Editing a nanobody against a NIPSNAP domain-containing protein

The target is a NIPSNAP domain-containing protein, with the sequence: MEMIFDHRTYTVKAGTIKKQFELYEEHGWDVQTRHLGQPIVYAGTEVGNVNTYVHIWAYADITDRARKRASMQADPGWQKYLQVSAEAGYLIAQENKILVSVPFYTPPAEFKVLDDA

The site combines helical residues (R65, R69, Q73 and much of W78 to E87), strand residues (D6, R8, Y10, I92 to Q94, and N96) and the loop residue L91.

The binder is a nanobody, numbered sequentially rather than by an antibody scheme, and starts as: QVQLVESGGGLVQAGGSLRLACIASGRTSSLAAMAWFRQAPGKEREFVAAIRLSGGTTYYGESVKGRFTISRDNAKNTVYLQMNRLKPEDTAVYFCAASDDDDSFAGIPNAYNFWGQGTQVTVSS

All structures and binding effects described here come from calculation, not experiment. Each step edits the template, meaning the best nanobody so far.

The first edit is Y59G, which removes a CDR2 tyrosine that rests against the target's L82 and Q83. Predicted affinity decreases sharply. The model cannot place the variant reliably, suggesting that the ring provides important support on this helix.

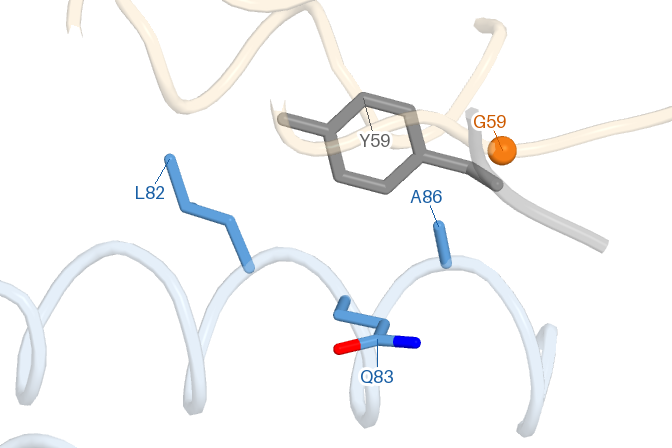
Y59G beside target L82, Q83 and A86, with the old side chain gray, the new one orange and target residues blue. Here and below, any dashes link polar atoms that lie close in one sampled model; only those that persist from model to model count as bonds in the text.

I108G removes a CDR3 side chain that lies across the target's L91, I92, A93 and Q94. The calculation strongly disfavors it. No dependable complex emerges, probably because glycine leaves this largely nonpolar patch uncovered and loosens the loop.

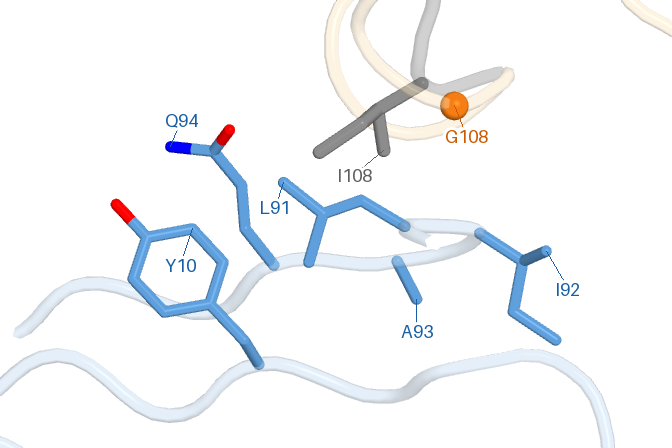
I108G laid onto the template's pose, near target L91, I92, A93 and Q94.

I108V shortens the same isoleucine, on the same patch, by one carbon. Predicted affinity increases, and the variant becomes the template. Valine keeps the target's L91 and A93 but gives up I92 and Q94. Lost contacts do not explain a gain, though a compact branched group may fit more comfortably.

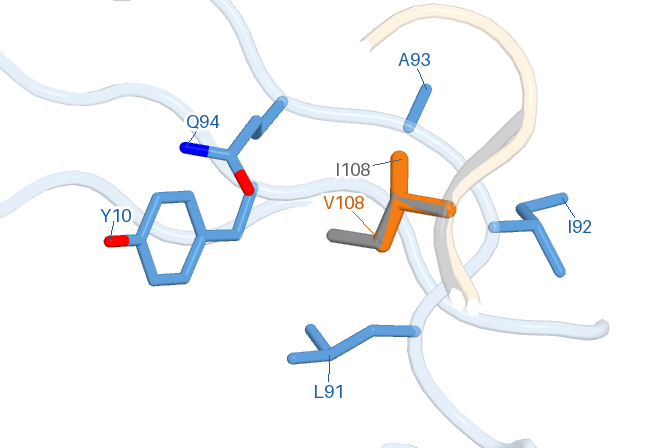
I108V with target L91, I92, A93 and Q94.

Next, S104G trims a CDR3 serine that only grazes the target's Q94 and N96. The result is expected to be a much weaker binder, and its placement is uncertain. Such faint contacts hardly account for this; glycine may make this template's loop too flexible.

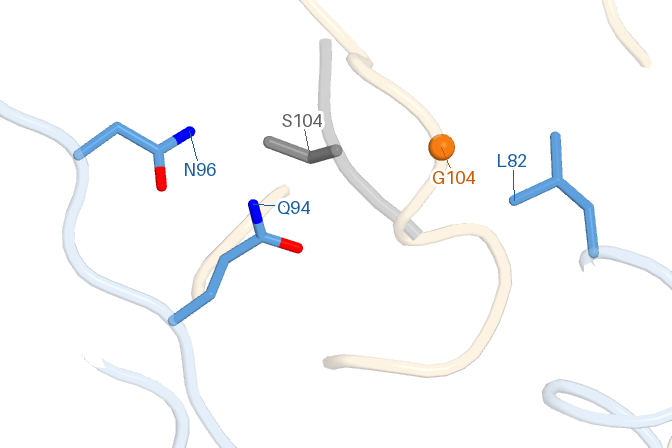
S104G laid onto the template's pose, near target L82, Q94 and N96.

Y59L substitutes leucine for the tyrosine, which in this template meets the target's L82, Q83 and A86. The edit is computed to be highly unfavorable. With no credible binding geometry found, it seems that hydrophobicity alone cannot replace the ring.

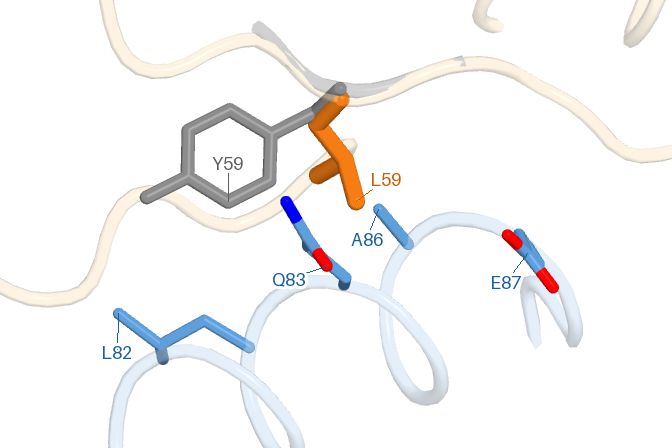
Y59L laid onto the template's pose, near target L82, Q83, A86 and E87.

Y59W offers those same target residues a larger aromatic group. By the model, this variant is far less likely to bind. It too lacks a reliable pose, so the position appears to need tyrosine's particular shape or its hydroxyl.

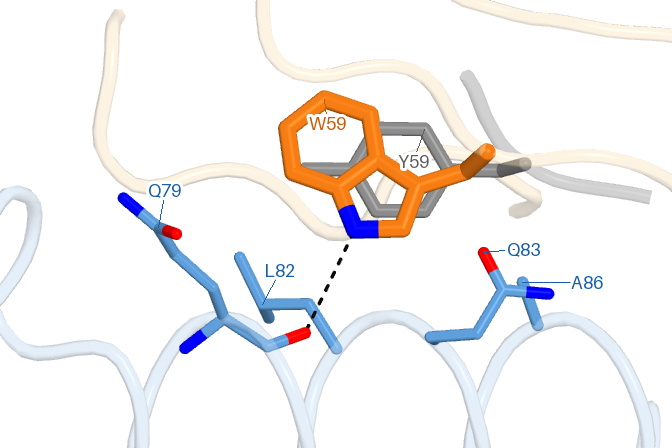
Y59W with target Q79, L82, Q83 and A86.

D103E lengthens a CDR3 aspartate that forms salt bridges with the target's R8, R65 and R69. The aspartate also hydrogen-bonds to N96, makes a backbone hydrogen bond with R8, and lies near the like-charged D6. Predicted affinity falls steeply. Glutamate keeps the R8 and R69 bridges, loses R65, and reaches the target's Y10, Q32, W78 and Q94. The binder's D101 and D102 gain salt bridges, but its Y59 loses target L82 and its K65 loses target E87. The longer side chain probably shifts the whole nanobody, so new contacts come at the expense of established ones.

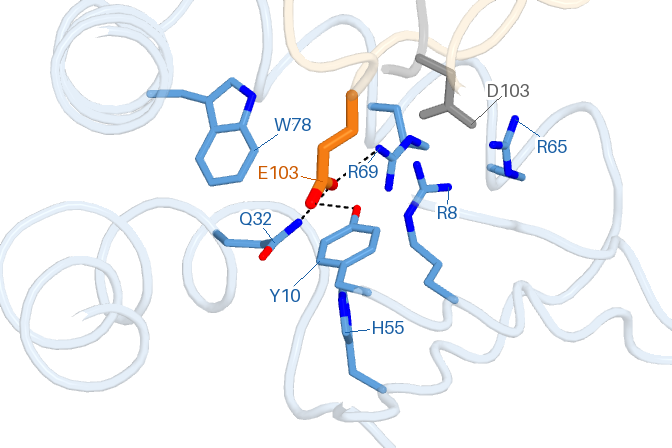
D103E with target R8, Y10, Q32, R65, R69 and W78.

A106P changes a CDR3 alanine that has no consistent contact with the target. The calculation favors it, and it is carried forward. Proline brushes the target's L82 and A86; the binder's F105 gains contact with target W78, while its Y59 loses target A86. Because proline restricts the backbone, the likely benefit is a loop held nearer its bound shape.

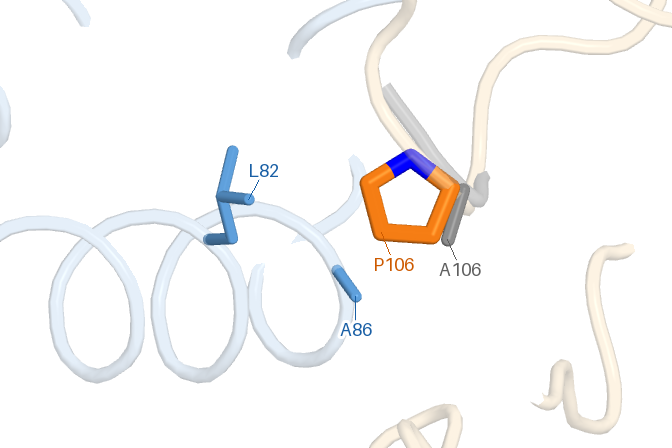
A106P with target L82 and A86.

N110V replaces a CDR3 asparagine that sits against the target's A93 and hydrogen-bonds to the backbone of Q94. This is computed to be very unfavorable. Valine still meets A93, but its side chain cannot form the hydrogen bond. That loss probably outweighs a new backbone bond from the binder's D103 to target Q94.

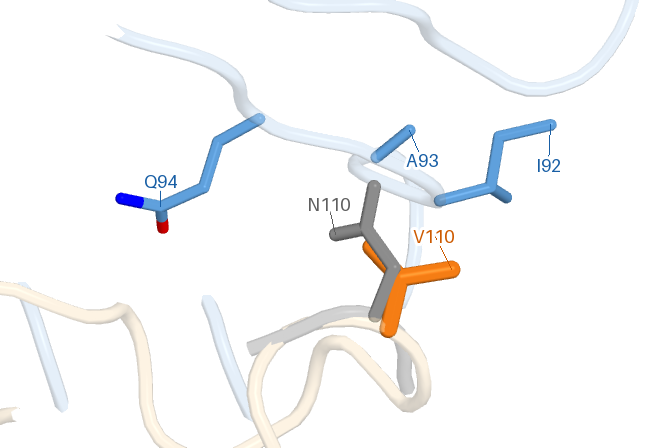
N110V with target I92, A93 and Q94.

S104Q enlarges the serine, now in only marginal contact with the target's Q94. Predicted affinity is essentially unchanged, so the template stays. Glutamine lies against Q94 and hydrogen-bonds to it, but the cost of ordering and dehydrating a long polar side chain may cancel the benefit.

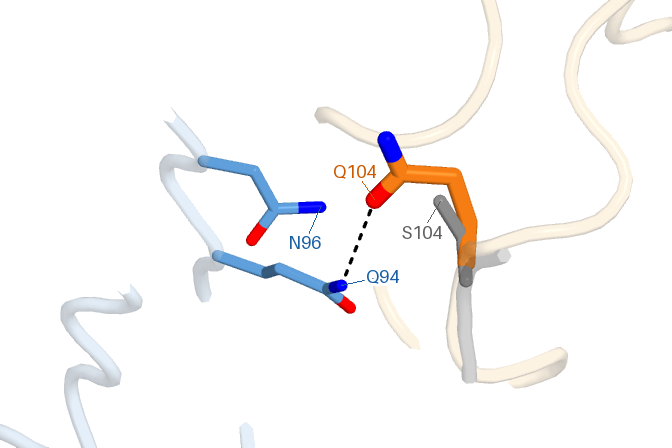
S104Q with target Q94 and N96.

F105W alters the CDR3 phenylalanine nestled among the target's Y10, W78, Y81, L82, S85 and L91, with a backbone hydrogen bond to Q94. The calculation shows no clear preference, and phenylalanine is retained. Tryptophan preserves these contacts and adds a hydrogen bond to S85. The binder's A111 reaches target Q94, and its D103 trades the backbone bond with target R8 for bonds to Q94 and N96. The pocket seems to accommodate either ring.

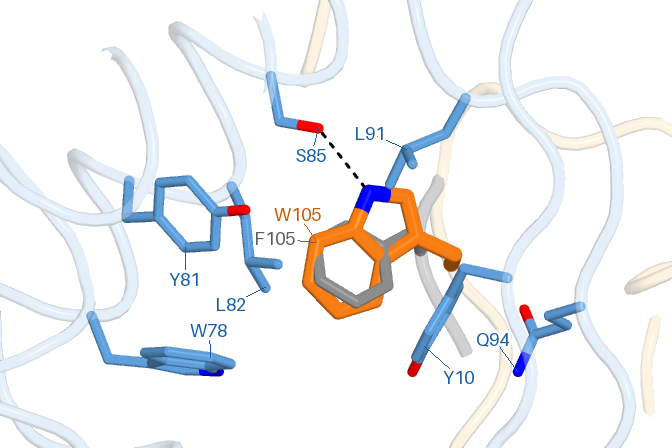
F105W with target Y10, W78, Y81, L82, S85 and L91.

T57N changes a CDR2 threonine that skims the target's Q83. The variant is expected to be a stronger binder and becomes the template. Asparagine settles against the target's Q79, and the binder's Y60 gains a backbone-to-backbone hydrogen bond with target E87. Together these suggest a closer seating along the helix.

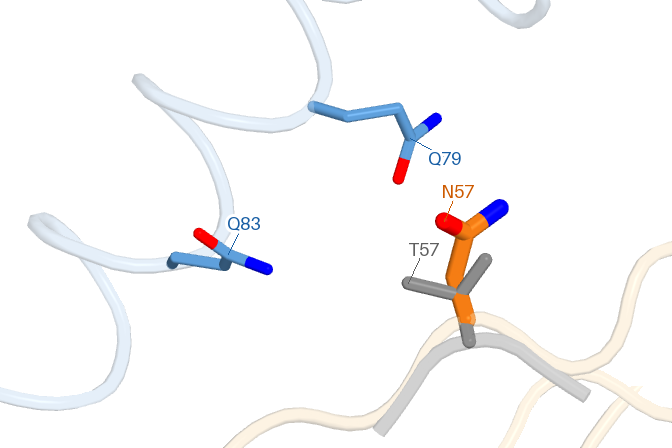
T57N with target Q79 and Q83.

S104G is now applied to a template that has acquired P106 and N57, where the serine still just reaches the target's Q94. Predicted affinity holds about level, and the edit is not kept. Glycine remains near Q94, although the binder's Y60 and E62 lose backbone bonds to target E87 and its D103 lies less closely against target R69. The contrast with the earlier S104G shows that context matters. Proline may now steady the loop, but no variant separates its role from that of N57.

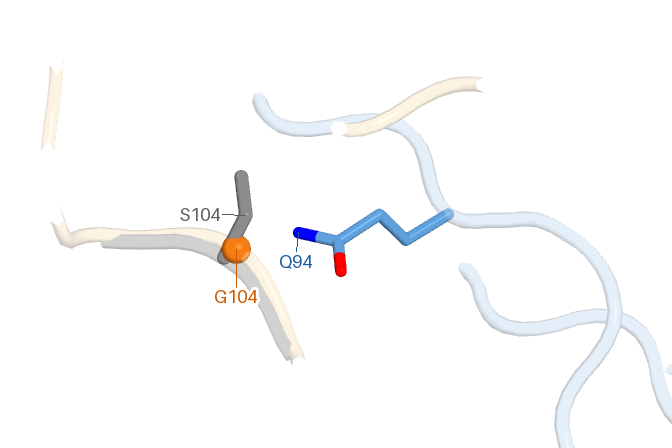
S104G with target Q94.

D102N neutralizes a CDR3 aspartate that has a backbone hydrogen bond with the target's Q73. The edit is computed to be roughly neutral and is set aside. That bond survives, suggesting the charge is dispensable. The binder's F105 gains contact with target Q94, while its Y60 and D103 lose backbone bonds to target E87 and R8, respectively.

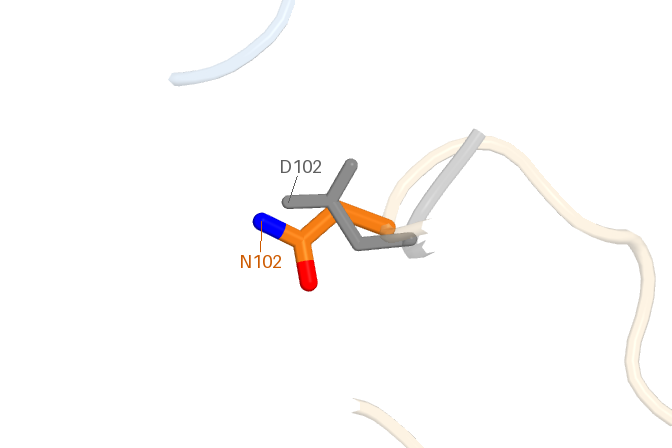
D102N, with no target residue close enough to be drawn.

P109N replaces a CDR3 proline at the fringe of the target's I92. By the model, binding is about as likely as before, and the template stands. Asparagine is equally peripheral, which may explain the tolerance, although the binder's E62 and D103 lose some contact with target E87 and R69, respectively.

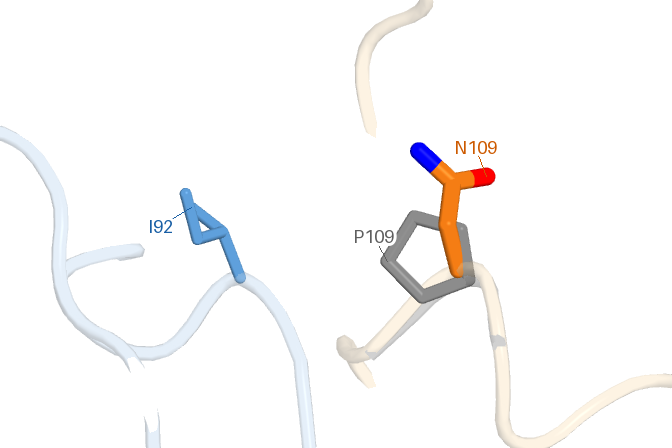
P109N with target I92.

The best design carries T57N+A106P+I108V. It is expected to be a much stronger binder than the starting nanobody, and its interface is modelled with confidence. Its sequence is: QVQLVESGGGLVQAGGSLRLACIASGRTSSLAAMAWFRQAPGKEREFVAAIRLSGGNTYYGESVKGRFTISRDNAKNTVYLQMNRLKPEDTAVYFCAASDDDDSFPGVPNAYNFWGQGTQVTVSS

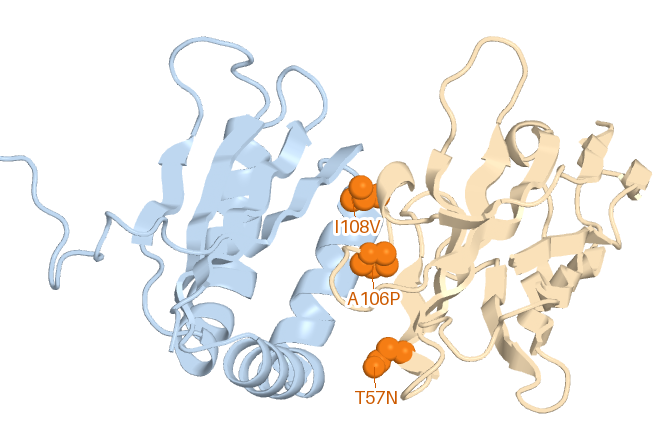
The final complex, with the target pale blue, the binder pale orange and side chains that differ from the start as orange spheres.

For this target, the predictions favor an interface carried by binder positions 59, 103, 105, 108 and 110. Tyrosine at 59 covers the target's L82 and Q83 and, in the final design, hydrogen-bonds to Q79. A short acidic side chain at 103 engages the target's R8, R65 and R69. Phenylalanine or tryptophan at 105 fills the hydrophobic pocket, valine at 108 covers the target's L91 and A93, and asparagine at 110 bonds to the backbone of target Q94. Proline at 106 and asparagine at 57 add support, while 102 and 109 accept asparagine without predicted benefit.

The calculations argue against glycine, leucine or tryptophan at 59, glutamate at 103, glycine at 108 and valine at 110. Glycine at 104 is a risk that depends on the template. Throughout, they favor a close fit that preserves the central contacts over simply adding more.